A tryptophan on a short helix sat in the middle of the site, with hydrophobic loop residues around it and charged side chains at the rim. The target was a RING-type E3 ubiquitin transferase from rice (Oryza), and the binder was a helical minibinder of 91 residues. Every structure and outcome here is a prediction, with no measured affinity behind it.

Target sequence: MGVARLDADDAYRDGGFGAVPATSEAIAGLREARLDDEAMIREEECAVCMEDFEAGDKLRAMPCSHCFHERCIFDWLRVSGICPLCRHRLPTEQS

Starting binder: QSIFERVFRSPPSREEFEEYVREMVEEYGLPEEAVEEMRELLEQVKEESFEEQIERMKEFLREHPVINGLSERELRMDMLAMIVVAADVLQ

This is the structural model for those sequences.
């Protein structure tokens, strides 16, 4: 058994790490949410920026139900196609 | 390029991960003692729930406010990215 490839952890290559951006369609398709629709939102703050949700904020919900400010989760998913909170994976661009 | 972007573009080695901690402390104007505090915070990510890690991060930021006009949001995104990768890097 040779040590053939250690240039990256297998988790990165298998997408368990989320090194590939989510597709534009998956990002744009995230469910819209508003704080005023309180039945849909359990979090009190965005995990990306650590700032409280306020009335009027544009929010998005991941399929795993975690919510974030729209700008924050869009910025994140254009770099890493996984939920920052639970690593739920969206459809990703092939490199 | 931010640490957030670099970490996901190229998986860091353990040594690079520790260098990124120092870079964050230096870039955001944090005191040098914050290096060890941030390292300890990131090393607990495998043992704690997300809520516990978020509370540690809030505590850290409360104790070390960003002074030099850089966005605290940018620091939070860098730290969150480091938390996300820590389980794989620090094994």
């Amino acid at each position: 058994m040779g040590v053939a490839r250690l240039d990256a952890d297998d988790a990165y290559r298998d997408g368990g790490f989320g090194a590939v951006p989510a597709t534009s369609e998956a990002i744009a398709g995230l469910r819209e949410a508003r704080l005023d629709d309180e039945a849909m939102i359990r979090e009190e703050e965005c995990a990306v920026c650590m700032e409280d949700f306020e009335a009027g904020d544009k929010l998005r919900a991941m399929p795993c139900s975690h919510c974030f400010h729209e700008r924050c989760i869009f910025d994140w998913l254009r770099v890493s196609g996984i939920c920052p909170l639970c690593r739920h994976r969206l459809p990703t661009e092939q490199s | 390029q931010s640490i957030f972007e670099r970490v996901f573009r190229s998986p860091p080695s353990r040594e690079e991960f520790e260098e990124y901690v120092r870079e964050m402390v230096e870039e955001y104007g944090l005191p040098e003692e914050a290096v060890e505090e941030m390292r300890e915070l990131l090393e607990q990510v495998k043992e704690e729930s997300f809520e516990e890690q978020i509370e540690r991060m809030k505590e850290f930021l409360r104790e070390h406010p960003v002074i030099n006009g850089l966005s605290e949001r940018e620091l939070r995104m860098d730290m969150l990215a480091m938390i996300v990768v820590a389980a794989d890097v620090l094994q």

At the start, F4 and F8 on the binder's helix 1 lay against target W76 and V79. Helix 4 reached target E45, M50 and L85, while helix 5 ran from target V48, C49 and M50 across W76 to F17 and R87. Each design was made from the best one so far, the incumbent, and compared with it.

F4M/R76H was computed to be favorable and became the incumbent. Methionine kept the phenylalanine's contacts with target W76 and V79. Histidine, like arginine, hydrogen-bonded to the backbone of target C49 and rested against C49 and M50. The binder shifted, bringing its F50 to target C86 and R87 and its R62 into a salt bridge with target E45, while its I54 and M57 left target M50. Neither mutation could be credited alone.

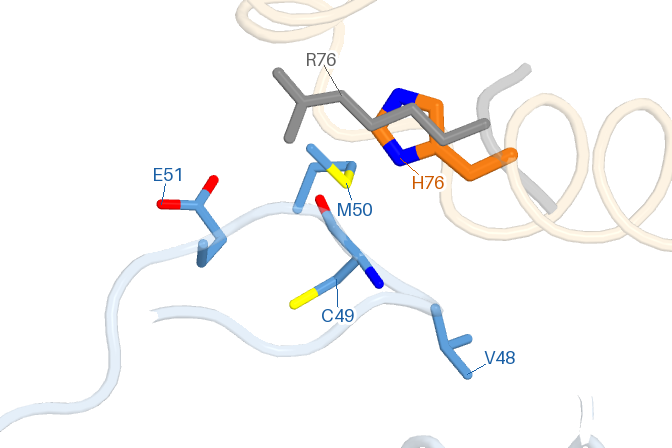
R76H beside target V48, C49, M50 and E51, with the old side chain gray, the new one orange and target residues blue. Dashes in these pictures mark polar contacts in a single prediction; some don't hold up in repeat predictions, and the text doesn't count them.

M4D ranked lower and was dropped. Methionine had covered target W76 and V79, whereas aspartate found no lasting contact. The binder moved, its E5 losing target V79 and its F8 losing target W76 and S80. A short, charged side chain was probably a poor match for this hydrophobic patch.

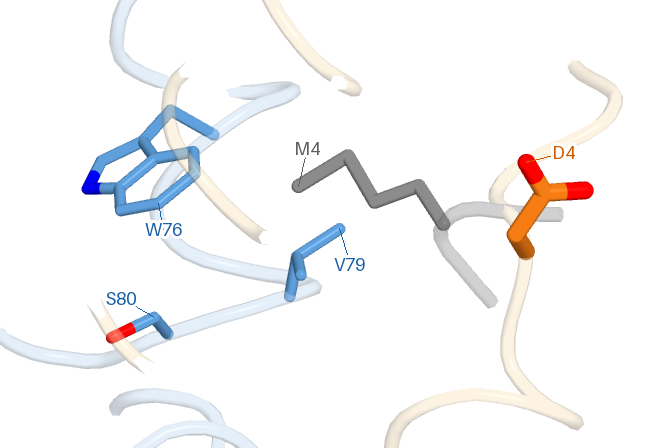
M4D near target W76, V79 and S80.

F50N, on helix 4, was expected to help and was carried forward. The ring had spread over the target loop from P84 to R87. Asparagine touched only L85 there, but hydrogen-bonded to its backbone, which may have suited the loop better than broad nonpolar cover. Elsewhere, binder M57 regained target M50 and binder R73 bonded to the backbone of target R71, while the salt bridge from binder R62 disappeared.

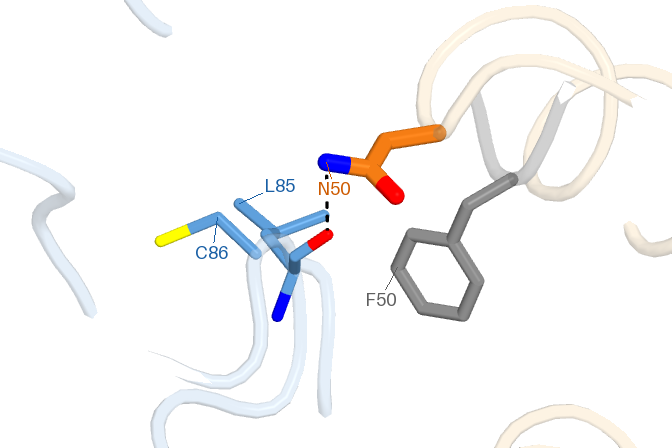
F50N at target L85 and C86, with the old binder laid onto the new pose.

The pair F8M/V85L was computed to be unfavorable, so the incumbent stayed. Methionine still lay against target A19, W76, V79 and S80, but a backbone hydrogen bond to target Y12 was gone. Neither valine nor leucine at binder position 85 held a steady contact. The cost could not be assigned to either mutation.

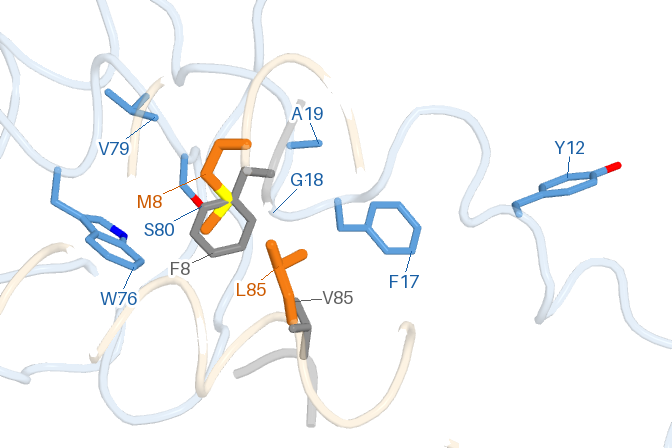
F8M/V85L among target Y12, F17, A19, W76, V79 and S80.

With M77L, on helix 5, the design ranked lower and was set aside. Leucine kept target V48 and traded D75 for W76. The binder shifted, and although it gained some contacts, its M4 and F8 came off target W76 and its E5 off target V79. That disturbance of helix 1 may have mattered more than the local exchange.

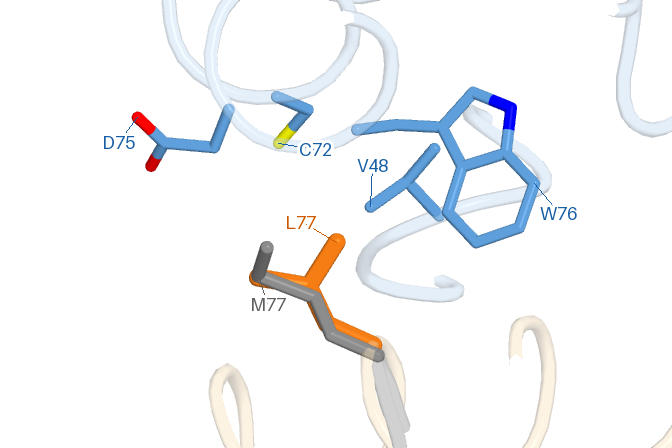
M77L near target V48, D75 and W76, with the old binder laid onto the new pose.

F8L left the ranking about level and was not adopted. Leucine retained target W76 and S80 but no longer packed against A19 or V79. Backbone hydrogen bonds with target G18 and A19 replaced the one to Y12, perhaps offsetting the smaller side chain.

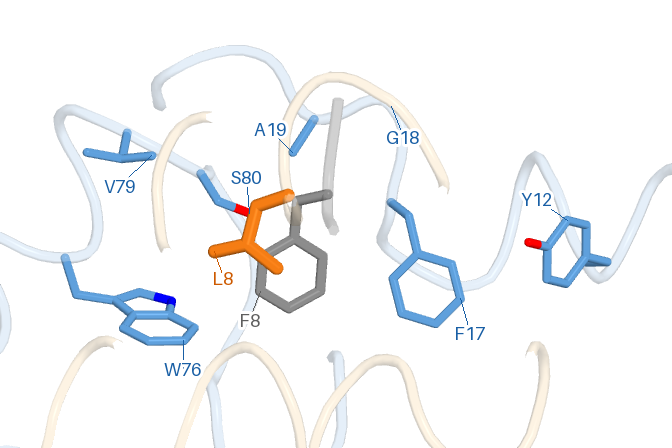
F8L among target Y12, G18, A19, W76, V79 and S80.

V85E was expected to hurt and went no further. Neither residue had a stable target contact, and its neighbors only gained contacts, so these did not explain the result. One possibility was the cost of placing a charge near the ring of target F17.

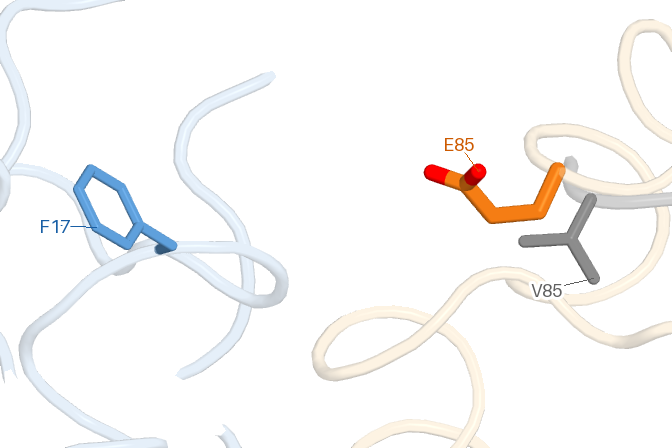
V85E near target F17.

L80I made no clear difference to the prediction, and leucine stayed. The branched isomer kept target W76 and P84 but lost V48. Nearby, binder M77 gained target W76 as binder V84 lost it, suggesting a roughly even exchange of hydrophobic packing.

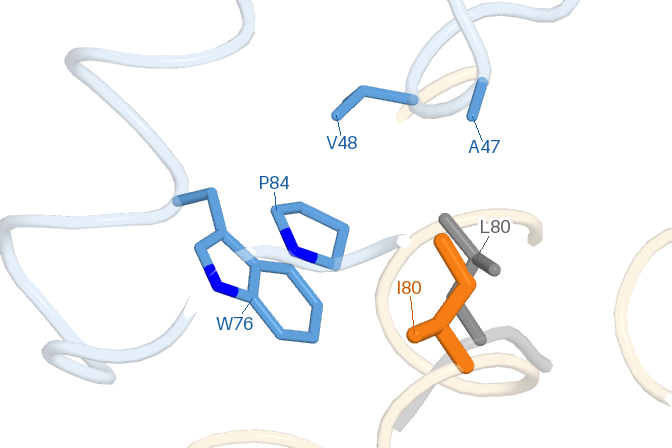
L80I beside target A47, V48, W76 and P84.

H76K ranked higher and gave a new incumbent. Lysine preserved the hydrogen bond to the backbone of target C49 and the packing against C49 and M50, and it added a salt bridge to target E51. Its length and positive charge offered a plausible explanation, although other contacts changed too: binder L61 met target M50, and binder I54 exchanged target L85 for A47.

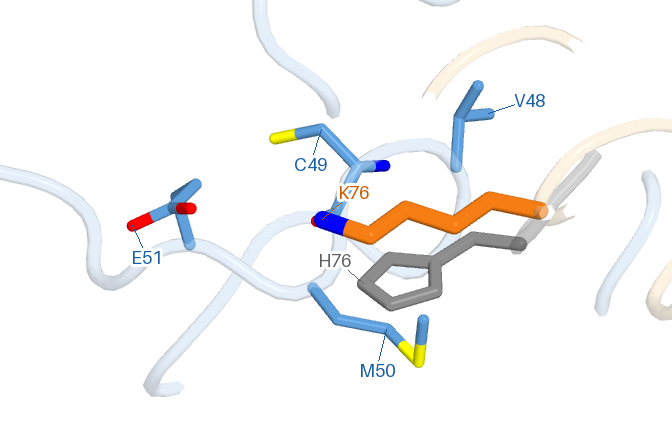
H76K beside target V48, C49, M50 and E51.

I54V/G69P was computed to be about neutral and was not kept. Valine reached target E45 and A47 just as the larger isoleucine had. Binder position 69, in a loop, had no steady contact with the target as either glycine or proline.

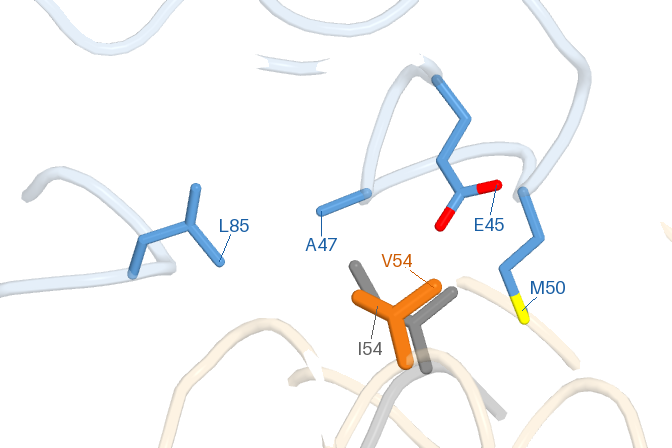
I54V near target E45, A47, M50 and L85.

N50L was computed to be unfavorable, leaving asparagine in place. Leucine still touched target L85, but its nonpolar side chain could not supply the hydrogen bond to that residue's backbone. Together with F50N, this suggested that the bond was what the position rewarded. The salt bridge from binder K76 to target E51 also broke, however, and binder E55 approached the like-charged target E45.

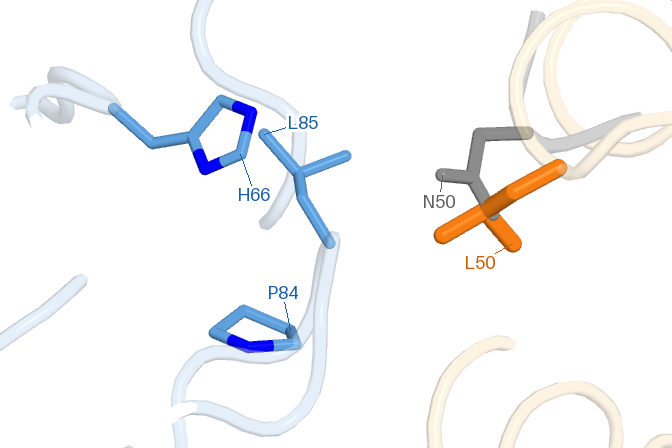
N50L beside target H66, P84 and L85.

M77L, repeated on the incumbent that now carried K76, ranked about the same and was not taken up. Leucine held target V48 and lost D75, this time without moving the binder. The earlier penalty therefore seemed to depend on the surrounding design.

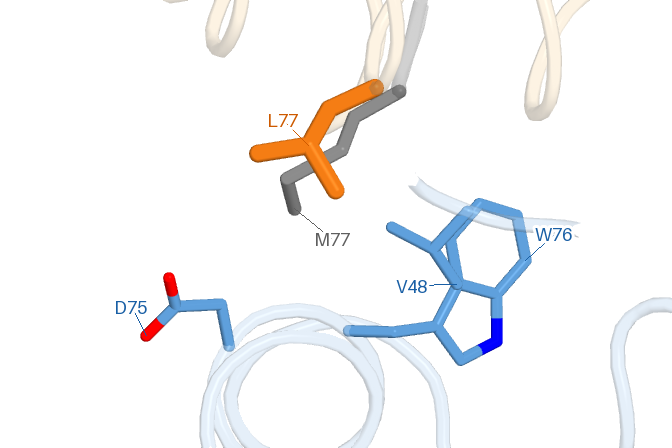
M77L near target V48, D75 and W76.

R39M was expected neither to help nor to hurt, and arginine remained. This position on helix 3 did not engage the target before or after the charge was removed.

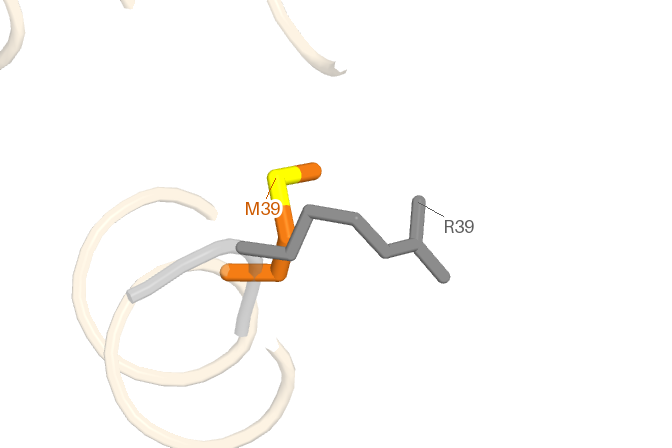
R39M, with no target residue close enough to draw.

For L61Y, the computed effect was negligible and the incumbent stood. Both side chains leaned on target M50, so the aromatic ring found no new partner. Small rearrangements elsewhere included binder M77 meeting target W76 and binder I54 leaving target A47.

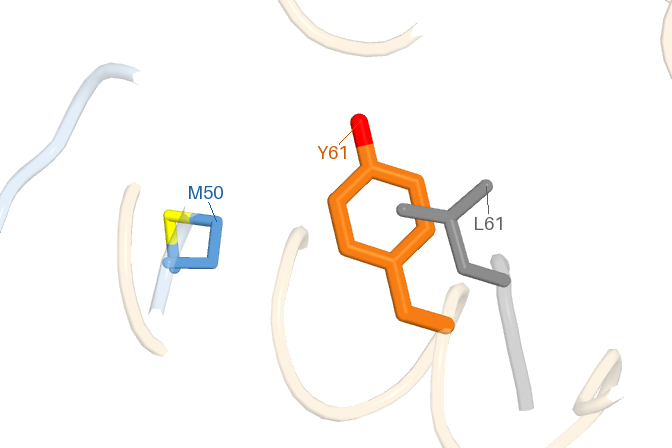
L61Y beside target M50.

V89I ranked alongside the incumbent without replacing it. Near the end of helix 5, neither valine nor the slightly larger isoleucine made lasting contact with the target.

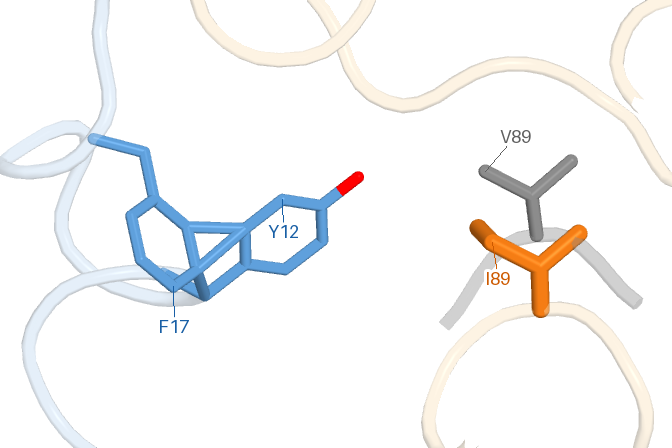
V89I near target Y12 and F17.

R73Q was computed to be roughly neutral and was not retained. Arginine had formed a salt bridge with target D75 while sitting close to the positive target R71. Glutamine gave up both and only grazed target V48, C49 and C72. The lost attraction and the relieved repulsion may have canceled.

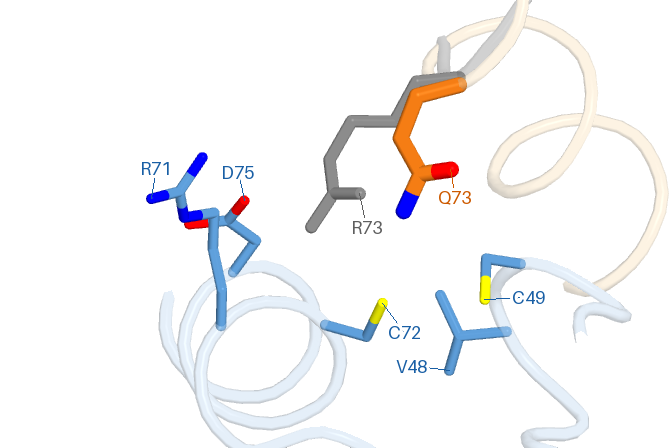
R73Q among target V48, C49, R71, C72 and D75.

The binder mutations E51K/E74Q left the ranking essentially unchanged, and both glutamates stayed. Neither position had a steady target partner before or after, so making this surface less negative created no new salt bridge. Binder E55 again drew near target E45.

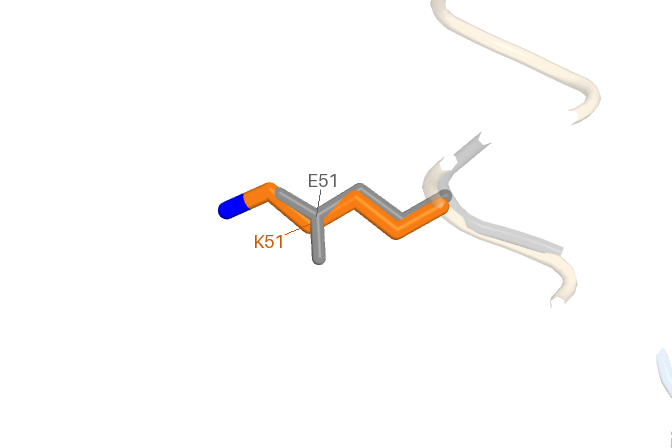
Binder E51K, with no target residue close enough to draw.

F8M on its own ranked about even with the incumbent, which was retained. Methionine kept the backbone hydrogen bond with target A19 and the contact with S80, and it packed against A19 and I82 in place of W76. This hinted that V85L had contributed to the earlier loss with F8M/V85L, but the incumbent had changed in between.

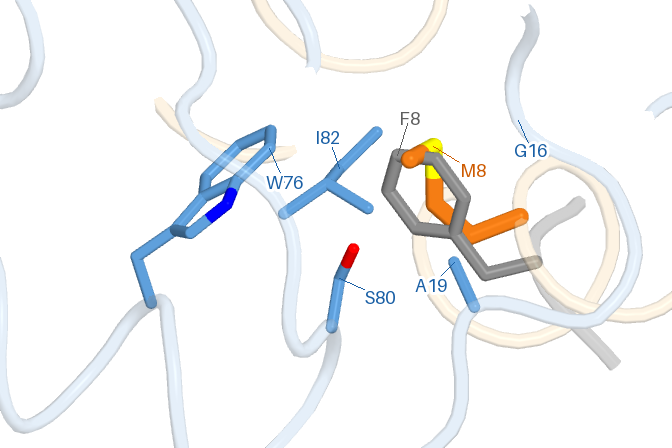
F8M among target G16, A19, W76, S80 and I82.

The best design overall carried F4M/F50N/R76K relative to the start. It ranked far higher than the starting binder, and its interface was predicted with confidence.

Final binder: QSIMERVFRSPPSREEFEEYVREMVEEYGLPEEAVEEMRELLEQVKEESNEEQIERMKEFLREHPVINGLSERELKMDMLAMIVVAADVLQ

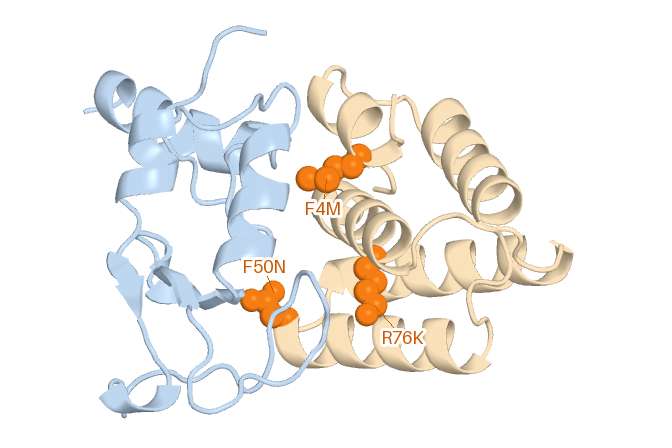
The final complex, with the target pale blue, the binder pale orange and the side chains of F4M/F50N/R76K as orange spheres.

The predictions favored a hydrophobic center with well-placed polar groups at its edges. Binder M4, F8, L80, A81 and V84 surrounded target W76, binder M77 and L80 covered target V48, and binder M57 and L61 met target M50. Single swaps among largely nonpolar residues were tolerated at binder positions 8, 61 and 80, without gain. At the edges, the preferred binder residues were asparagine at 50, bonded to the backbone of target L85, and lysine at 76, reaching both the backbone of target C49 and the charge of target E51. Binder K58, R73 and D88 formed salt bridges with target E45, D75 and R87, respectively, although R73 was replaceable and the other two went untested. The predictions argued against acidic residues at binder positions 4 and 85, phenylalanine or leucine at 50, and changes that drew helix 1 away from target W76.